Researcher: The target is a soluble lytic murein transglycosylase-like protein from Rhodanobacter, possibly just one domain: MGGVLVLACLMGAPAHAQHSANECVAGAAQHYRVHPAVILAVMRQEGGRVGQVSTNRNGTYDIGPMQINSSHLSELSRYGISRAALLNDGCLNIYIGTWLLKREMVASGSLWSGIGQYHSHTPSLSIDYQWRIWRRLKQLADGR

The starting binder is a nanobody: EVQLVESGGGLVQAGGSLRLSCVASGITFYLKFMAWYRQPPGNERDWVATIAFSSTNYADSVKGRFTVSRDNAKNTLYLQMNSLEPEDTATYYCWDLFQEIWGQGTLVTVSS

This is the structural model for those sequences.
Amino acid sequence: MGGVLVLACLMGAPAHAQHSANECVAGAAQHYRVHPAVILAVMRQEGGRVGQVSTNRNGTYDIGPMQINSSHLSELSRYGISRAALLNDGCLNIYIGTWLLKREMVASGSLWSGIGQYHSHTPSLSIDYQWRIWRRLKQLADGR
Amino acid sequence: EVQLVESGGGLVQAGGSLRLSCVASGITFYLKFMAWYRQPPGNERDWVATIAFSSTNYADSVKGRFTVSRDNAKNTLYLQMNSLEPEDTATYYCWDLFQEIWGQGTLVTVSS
């Protein structure tokens, strides 16, 4: 009952321009052909929120719900996507983060390598991240 | 398959206005990340304006003169260009960031 109602709300999002995070995830998942559970797992693992910036040891920082790394800002600025938009527009952040995640999957030829490389191209950090995402996916599958 | 078709270009006197349209076809109503670029004669293609969800952004050279907007019911992206200058002369293209496709372009000529 509740699961069907939630899915119907997500799939039948009103024309009123308001978007929940679940609606944005569903849209990004459909658009990029990335399973929505993977996007949700990344968001849960990152713990990111609209307006959040997290600093990294190498001087970069991560932005918003998908914790998009600041190293992408130069490329995104060429498309007119600003740091402020990534920080303050949650749906934009989720779509951009999913696009970047998909690029890593395509580039590596592997779903799991792509997931790891979204977090870090450093092998040990990439592998650790894959295990963290695996645990999040198990939690989602178990209904937690 | 997505196709983008620009229209509304033409010859206009400096200080004038034009509204460009970009109609998307071959997709459902979910073009979320659209941008306008322009290519002046003999130059590289330059970014002009972006609309993505609730966010808009503009190149410094057009801020306050150009407005990007979208009508999702018509699957159409607009660029309202006011206070046109000869330096705005270019072929204008709409672009879908995530589909990575361009339209065919529409020529805008601003005469002194």
């Amino acid at each position: 009952m509740g699961g069907v109602l939630v899915l119907a709300c997500l799939m039948g999002a009103p024309a009123h321009a308001q978007h929940s995070a679940n609606e944005c995830v569903a849209g990004a998942a459909q658009h990029y052909r990335v399973h929505p559970a993977v996007i949700l797992a990344v968001m849960r693992q990152e713990g990111g929120r609209v307006g959040q910036v997290s600093t990294n040891r190498n001087g970069t920082y991560d932005i918003g719900p998908m914790q998009i790394n600041s190293s992408h800002l130069s490329e995104l600025s060429r498309y007119g996507i600003s740091r402020a938009a990534l920080l303050n527009d949650g749906c934009l952040n989720i779509y951009i983060g999913t696009w970047l995640l998909k690029r890593e999957m395509v580039a590596s030829g592997s779903l799991w390598s792509g997931i790891g490389q979204y977090h870090s191209h450093t092998p040990s950090l990439s592998i650790d991240y894959q295990w963290r995402i695996w645990r999040r996916l198990k939690q989602l599958a178990d209904g937690r | 398959e997505v196709q983008l078709v620009e229209s509304g270009g033409g010859l206009v006197q400096a200080g004038g206005s034009l509204r460009l349209s970009c109609v998307a076809s071959g997709i459902t109503f979910y073009l979320k990340f659209m941008a306008w670029y322009r290519q002046p004669p003999g130059n590289e293609r330059d970014w002009v304006a972006t609309i993505a969800f609730s966010s808009t952004n503009y190149a410094d050279s057009v801020k306050g003169r150009f407005t990007v907007s979208r009508d999702n019911a018509k699957n159409t992206l607009y660029l309202q260009m006011n206070s046109l200058e000869p330096e705005d002369t270019a072929t204008y293209y709409c672009w879908d960031l995530f589909q990575e496709i361009w339209g065919q372009g529409t020529l805008v000529t601003v005469s002194s």

How does it sit?

Modeller: Every structure and outcome here is a prediction, with no binding measured. Numbering runs sequentially along each chain, without an antibody scheme.

The nanobody's Phe33, Phe53 and Phe98 lie against a largely hydrophobic helical patch that includes the target's Leu92, Tyr95 and Ile96. Its Trp47, Trp95 and Leu97 gather around the target's Tyr79. Its Tyr37, Thr50 and Asn57 hydrogen-bond to the target backbone from Arg78 to Gly80, while Ser54 and Ser55 bond to the target's Asp89.

Researcher: The first round is Phe98Thr, in CDR3. The phenylalanine touches the target's His31, Tyr32, Tyr95, Ile96 and Trp99. What happens?

Modeller: The modelled interface deteriorates, and no reliable pose emerges. Threonine is probably too short and polar to cover that aromatic-rich surface. The starting design remains the parent sequence, the best so far, against which the next mutation is judged.

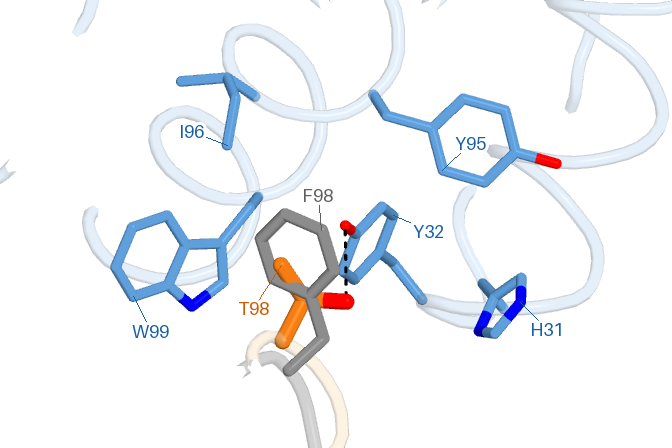
Phe98Thr near the target's His31, Tyr32 and Tyr95, with the old side chain gray, the new one orange and target residues blue. Here and below, any dashes link polar atoms that lie close in one sampled model; the text goes by what most predictions agree on, which may be fewer bonds.

Researcher: What about Phe33Met, in CDR1, where the ring rests on the target's Leu92, Tyr95 and Ile96?

Modeller: The modelled interaction gets much stronger. Methionine keeps Leu92 and Ile96 and reaches the target's Ile81, while the nanobody's Lys32 now leans on Tyr95. A flexible chain may fit among these aliphatic residues better than a rigid ring. Met33 enters the parent sequence.

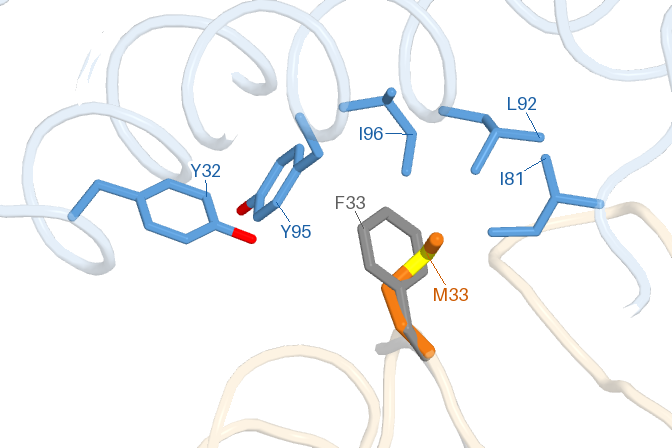
Phe33Met with the target's Ile81, Leu92, Tyr95 and Ile96.

Researcher: Next, Phe29Pro with Phe98Trp. Phe29, in CDR1, has no consistent contact, and Phe98 now touches the target's His31 and Tyr32.

Modeller: The modelled interface deteriorates, so neither is kept. Pro29 still makes no steady contact. Trp98 hydrogen-bonds to His31 and adds the target's Tyr95, but the nanobody's Lys32, Trp47 and Leu97 lose packing on the target's Tyr95, Tyr79 and Trp99, respectively. The larger ring may shift the binder, though proline could also be responsible.

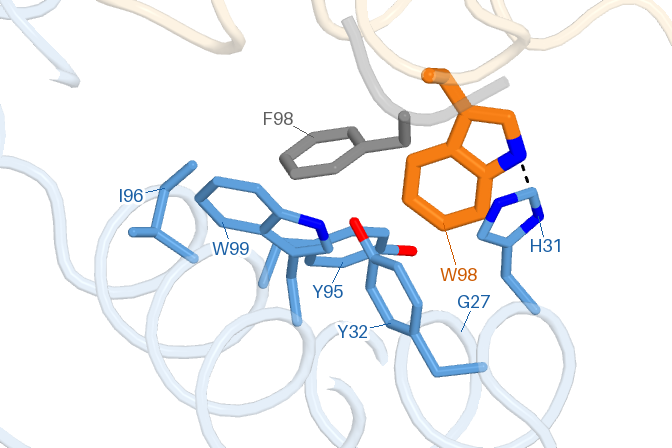
Phe98Trp beside the target's His31, Tyr32 and Tyr95.

Researcher: And Phe53Arg? This CDR2 ring covers the target's Cys91, Leu92 and Tyr95.

Modeller: The modelled interaction gets far weaker, without a dependable pose, and the mutation is dropped. Although the target's Asp89 is nearby, putting a charge on this nonpolar patch probably costs more than any salt bridge could repay.

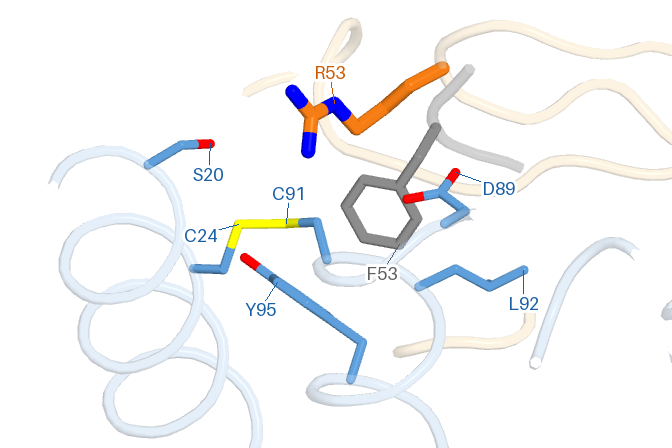
Phe53Arg among the target's Asp89, Cys91, Leu92 and Tyr95.

Researcher: How does Phe98Leu fare, again replacing the ring against the target's His31 and Tyr32?

Modeller: It brings a large improvement in the modelled interface and is carried forward. Leu98 packs against the target's His31 and Tyr95, and its backbone hydrogen-bonds to His31. The nanobody's Leu97 gains the target's Ile81 but loses Trp99, and its Trp95 leaves the target's Tyr79. Leucine may supply the hydrophobic reach threonine lacks while letting the backbone approach more closely than the rings do.

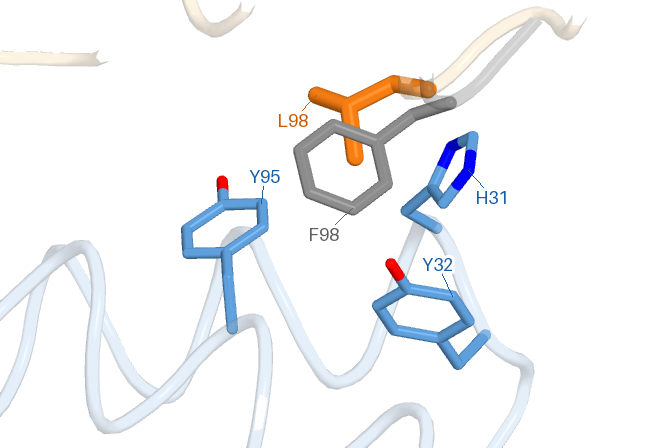
Phe98Leu with the target's His31, Tyr32 and Tyr95.

Researcher: Now Thr50Asn with Leu98Ile. Thr50, in CDR2, bonds to the target's Tyr79 backbone and touches Gly80; Leu98 holds His31 and Tyr95.

Modeller: The modelled interface deteriorates sharply, leaving no trustworthy pose, and both are discarded. Asparagine may misplace the hydrogen bond, or isoleucine's branch near the backbone may fit poorly. This round cannot separate them.

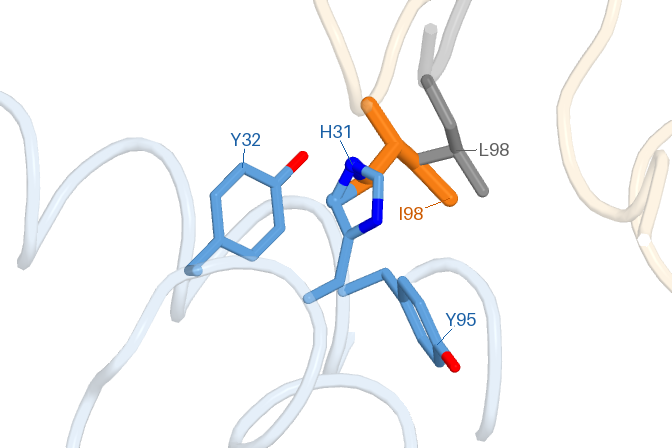
Leu98Ile near the target's His31, Tyr32 and Tyr95.

Researcher: What of Met33Leu with Leu97Phe? Met33 touches the target's Leu92 and Ile96, and Leu97, in CDR3, its Tyr79 and Ile81.

Modeller: The modelled interaction gets stronger, and both join the parent sequence. Leu33 touches only Leu92, while Phe97 spans the target's Tyr79, Ile96 and Trp99. In CDR2, Ala52 gains packing on Leu92, Ser55 packs against the target's Asp89, and the Phe53 backbone bonds to that aspartate. The new ring may fill space the shorter residue leaves, but neither mutation can take sole credit.

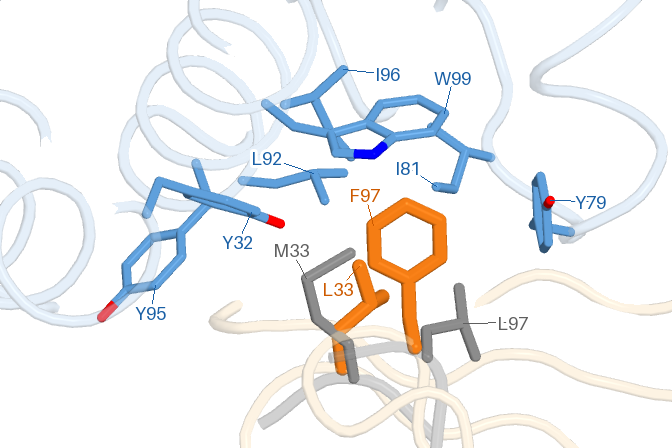
Leu97Phe and Met33Leu amid the target's Tyr79, Leu92, Ile96 and Trp99.

Researcher: Gln99 in CDR3 only grazes the target's His31. What does Gln99His do?

Modeller: The modelled interface is essentially unchanged, so glutamine stays. Histidine merely brushes the same residue, suggesting that this side chain contributes little.

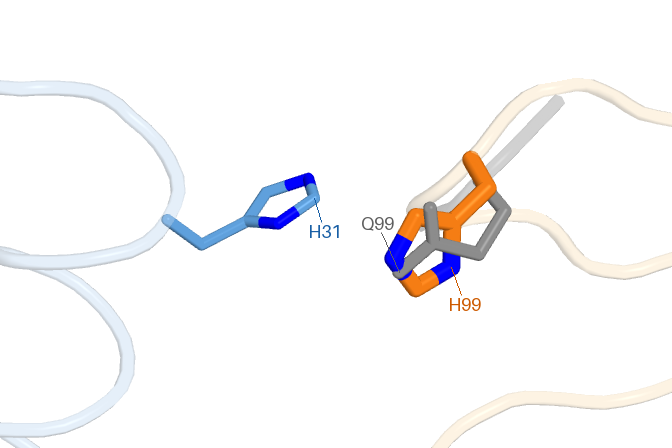
Gln99His beside the target's His31.

Researcher: And Tyr30Arg, at a CDR1 position with no steady contact?

Modeller: The modelled interaction holds about level, and Tyr30 is retained. Arginine just reaches the target's His19, apparently too lightly to matter.

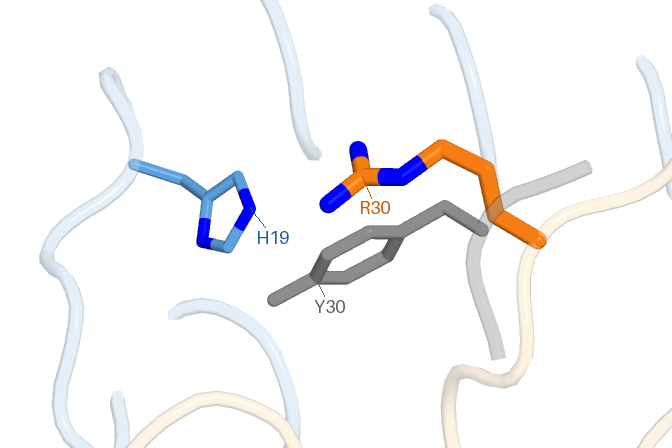
Tyr30Arg near the target's His19.

Researcher: The next round pairs Ile51Pro with Gln99Asn. Ile51, in CDR2, has no regular contact, and Gln99 skims the target's His31.

Modeller: The modelled interaction becomes much weaker, with no convincing pose, so the pair is dropped. Lost contacts don't explain this. Proline may distort the strand beside the nanobody's Thr50, though Asn99 isn't ruled out.

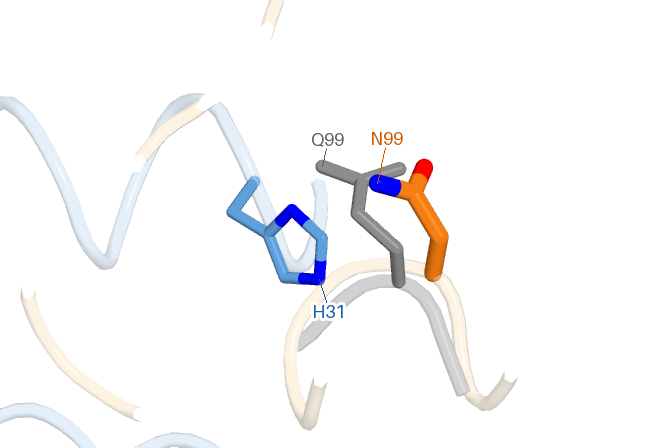
Gln99Asn next to the target's His31.

Researcher: What about Tyr30Gly, removing a side chain that has no lasting hold on the target?

Modeller: There is little change in the modelled interface, and the parent sequence stands. Gly30 makes no steady contact. The nanobody's Phe29 picks up the target's Gln30, without evident benefit.

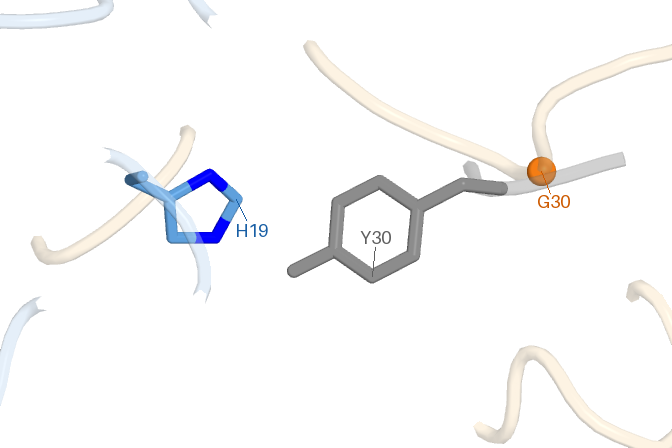
Tyr30Gly with the target's His19.

Researcher: Then Ser55Gly. This CDR2 serine packs against the target's Asp89 and bonds to it through both backbone and side chain.

Modeller: The modelled interface deteriorates, so serine stays. Glycine hardly meets Asp89, and the nanobody's Lys32 and Leu98 lose packing on the target's Tyr95 and Tyr32, respectively. Removing the hydroxyl and loosening the loop probably undermines the hold on the carboxylate.

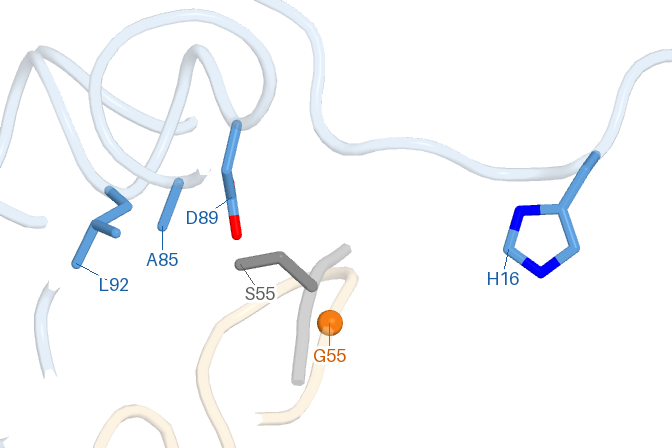
Ser55Gly near the target's Ala85, Asp89 and Leu92.

Researcher: How about Thr50Ser with Phe97Tyr? Thr50 engages the target's Tyr79 backbone and Gly80, while Phe97 contacts Tyr79, Ile96 and Trp99.

Modeller: A far weaker modelled interaction results, and neither is kept. Ser50 bonds to the Gly80 backbone instead. Tyr97 bonds to the Tyr79 backbone and still packs on that residue, but leaves Ile96 and Trp99. The nanobody's Ser55 gains the target's Ala85, yet Tyr37 loses its bond to the target's Arg78, and Lys32 and Leu98 lose packing. The rearranged hydrogen bonds seem a poor trade for hydrophobic contact, though either mutation could be the cause.

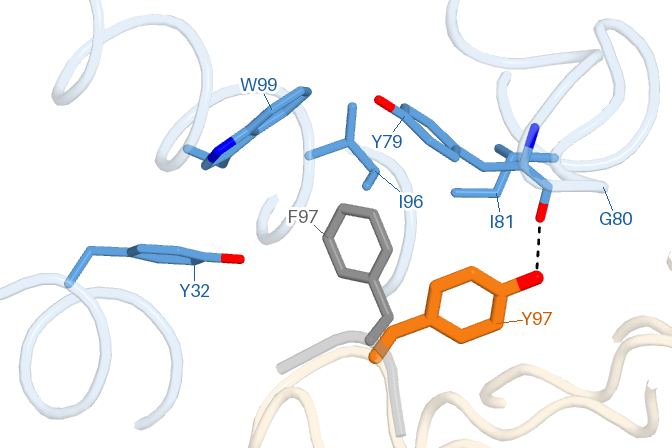
Phe97Tyr among the target's Tyr79, Ile96 and Trp99.

Researcher: And Tyr30Val, where the tyrosine still has no stable contact?

Modeller: The modelled interaction is about the same, and the parent sequence is unchanged. Valine finds no steady partner either. With arginine and glycine also tolerated, this position appears to lie outside the working interface.

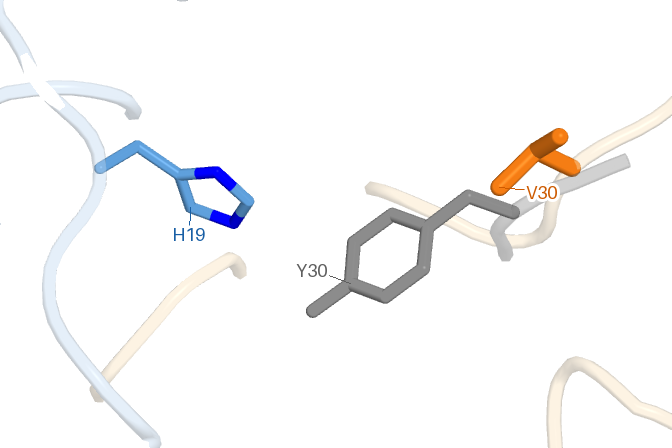
Tyr30Val near the target's His19.

Researcher: What happens with Asn57Leu? This CDR2 asparagine hydrogen-bonds to the target's Gly80 backbone.

Modeller: The modelled interface deteriorates badly and yields no credible pose, so Asn57 remains. Leucine is similar in size but cannot make that side-chain bond, and may bury a polar backbone group without a partner.

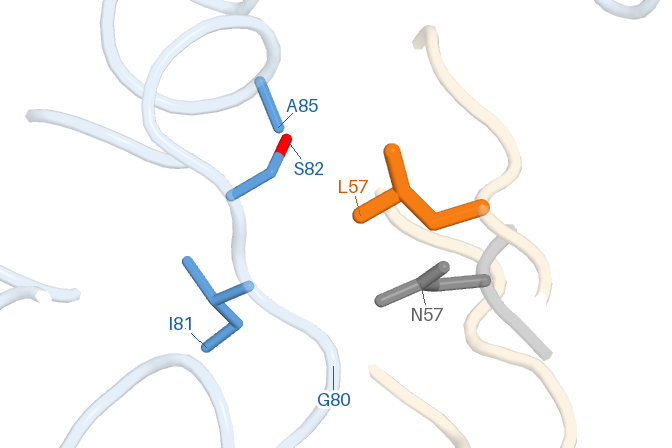
Asn57Leu beside the target's Gly80, Ile81 and Ser82.

Researcher: Now Thr50Pro with Ser55Gly, where threonine holds the target's Tyr79 and Gly80, and serine its Asp89.

Modeller: The modelled interaction gets much weaker, no pose is reliable, and both are dropped. Gly55 is unfavorable by itself, and proline probably compounds that by removing another hydroxyl and straining the strand.

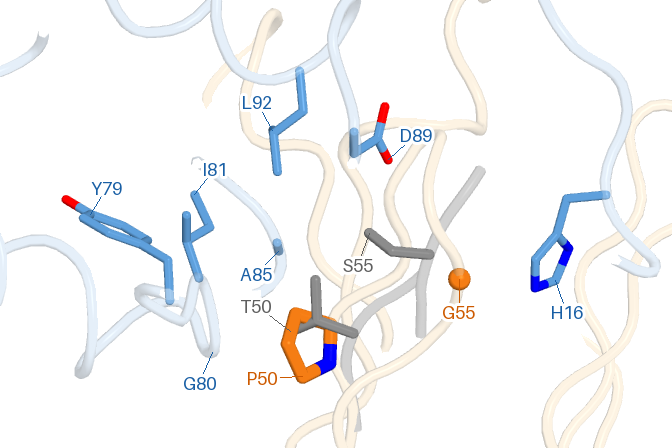
Ser55Gly and Thr50Pro with the target's Tyr79, Gly80 and Asp89.

Researcher: Which design comes out best overall?

Modeller: The one from round seven, carrying Phe33Leu, Leu97Phe and Phe98Leu. Its modelled interface improves greatly on the start and is predicted with confidence: EVQLVESGGGLVQAGGSLRLSCVASGITFYLKLMAWYRQPPGNERDWVATIAFSSTNYADSVKGRFTVSRDNAKNTLYLQMNSLEPEDTATYYCWDFLQEIWGQGTLVTVSS

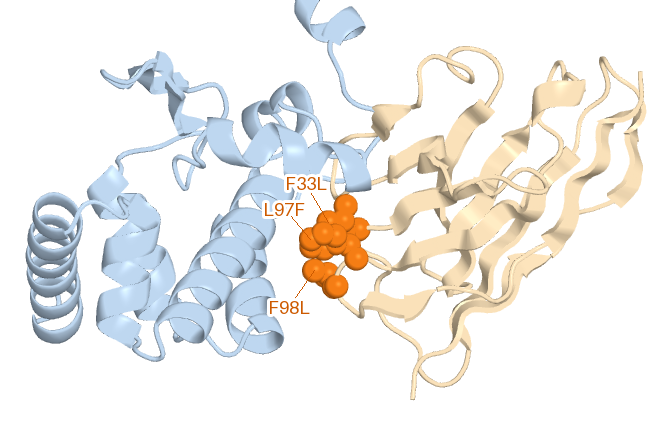
The whole final complex, with the target pale blue, the binder pale orange and side chains differing from the start as orange spheres.

Researcher: So what does this target want from a binder?

Modeller: The predictions favor well-fitted hydrophobic side chains on its helices. That means Phe53 over the target's Cys91, Leu92 and Tyr95, and leucine at 98 against its His31, Tyr32 and Tyr95. They also favor an aliphatic residue at 33 on the target's Leu92, with Leu33 supported only alongside Phe97, which bridges the target's Tyr79, Ile96 and Trp99.

Around that core, they favor keeping polar partners: Ser54 and Ser55 for the target's Asp89, and Tyr37, Thr50 and Asn57 for its Arg78 to Gly80 backbone. Of these, only 55 and 57 are varied alone. Position 30 looks permissive, and 99 tolerates histidine.

The predictions argue against arginine at 53, threonine at 98, glycine at 55 and leucine at 57. Replacing Thr50, or introducing Pro29, Pro51, Tyr97, Trp98, Ile98 or Asn99, also warrants caution, although that evidence comes only from paired mutations.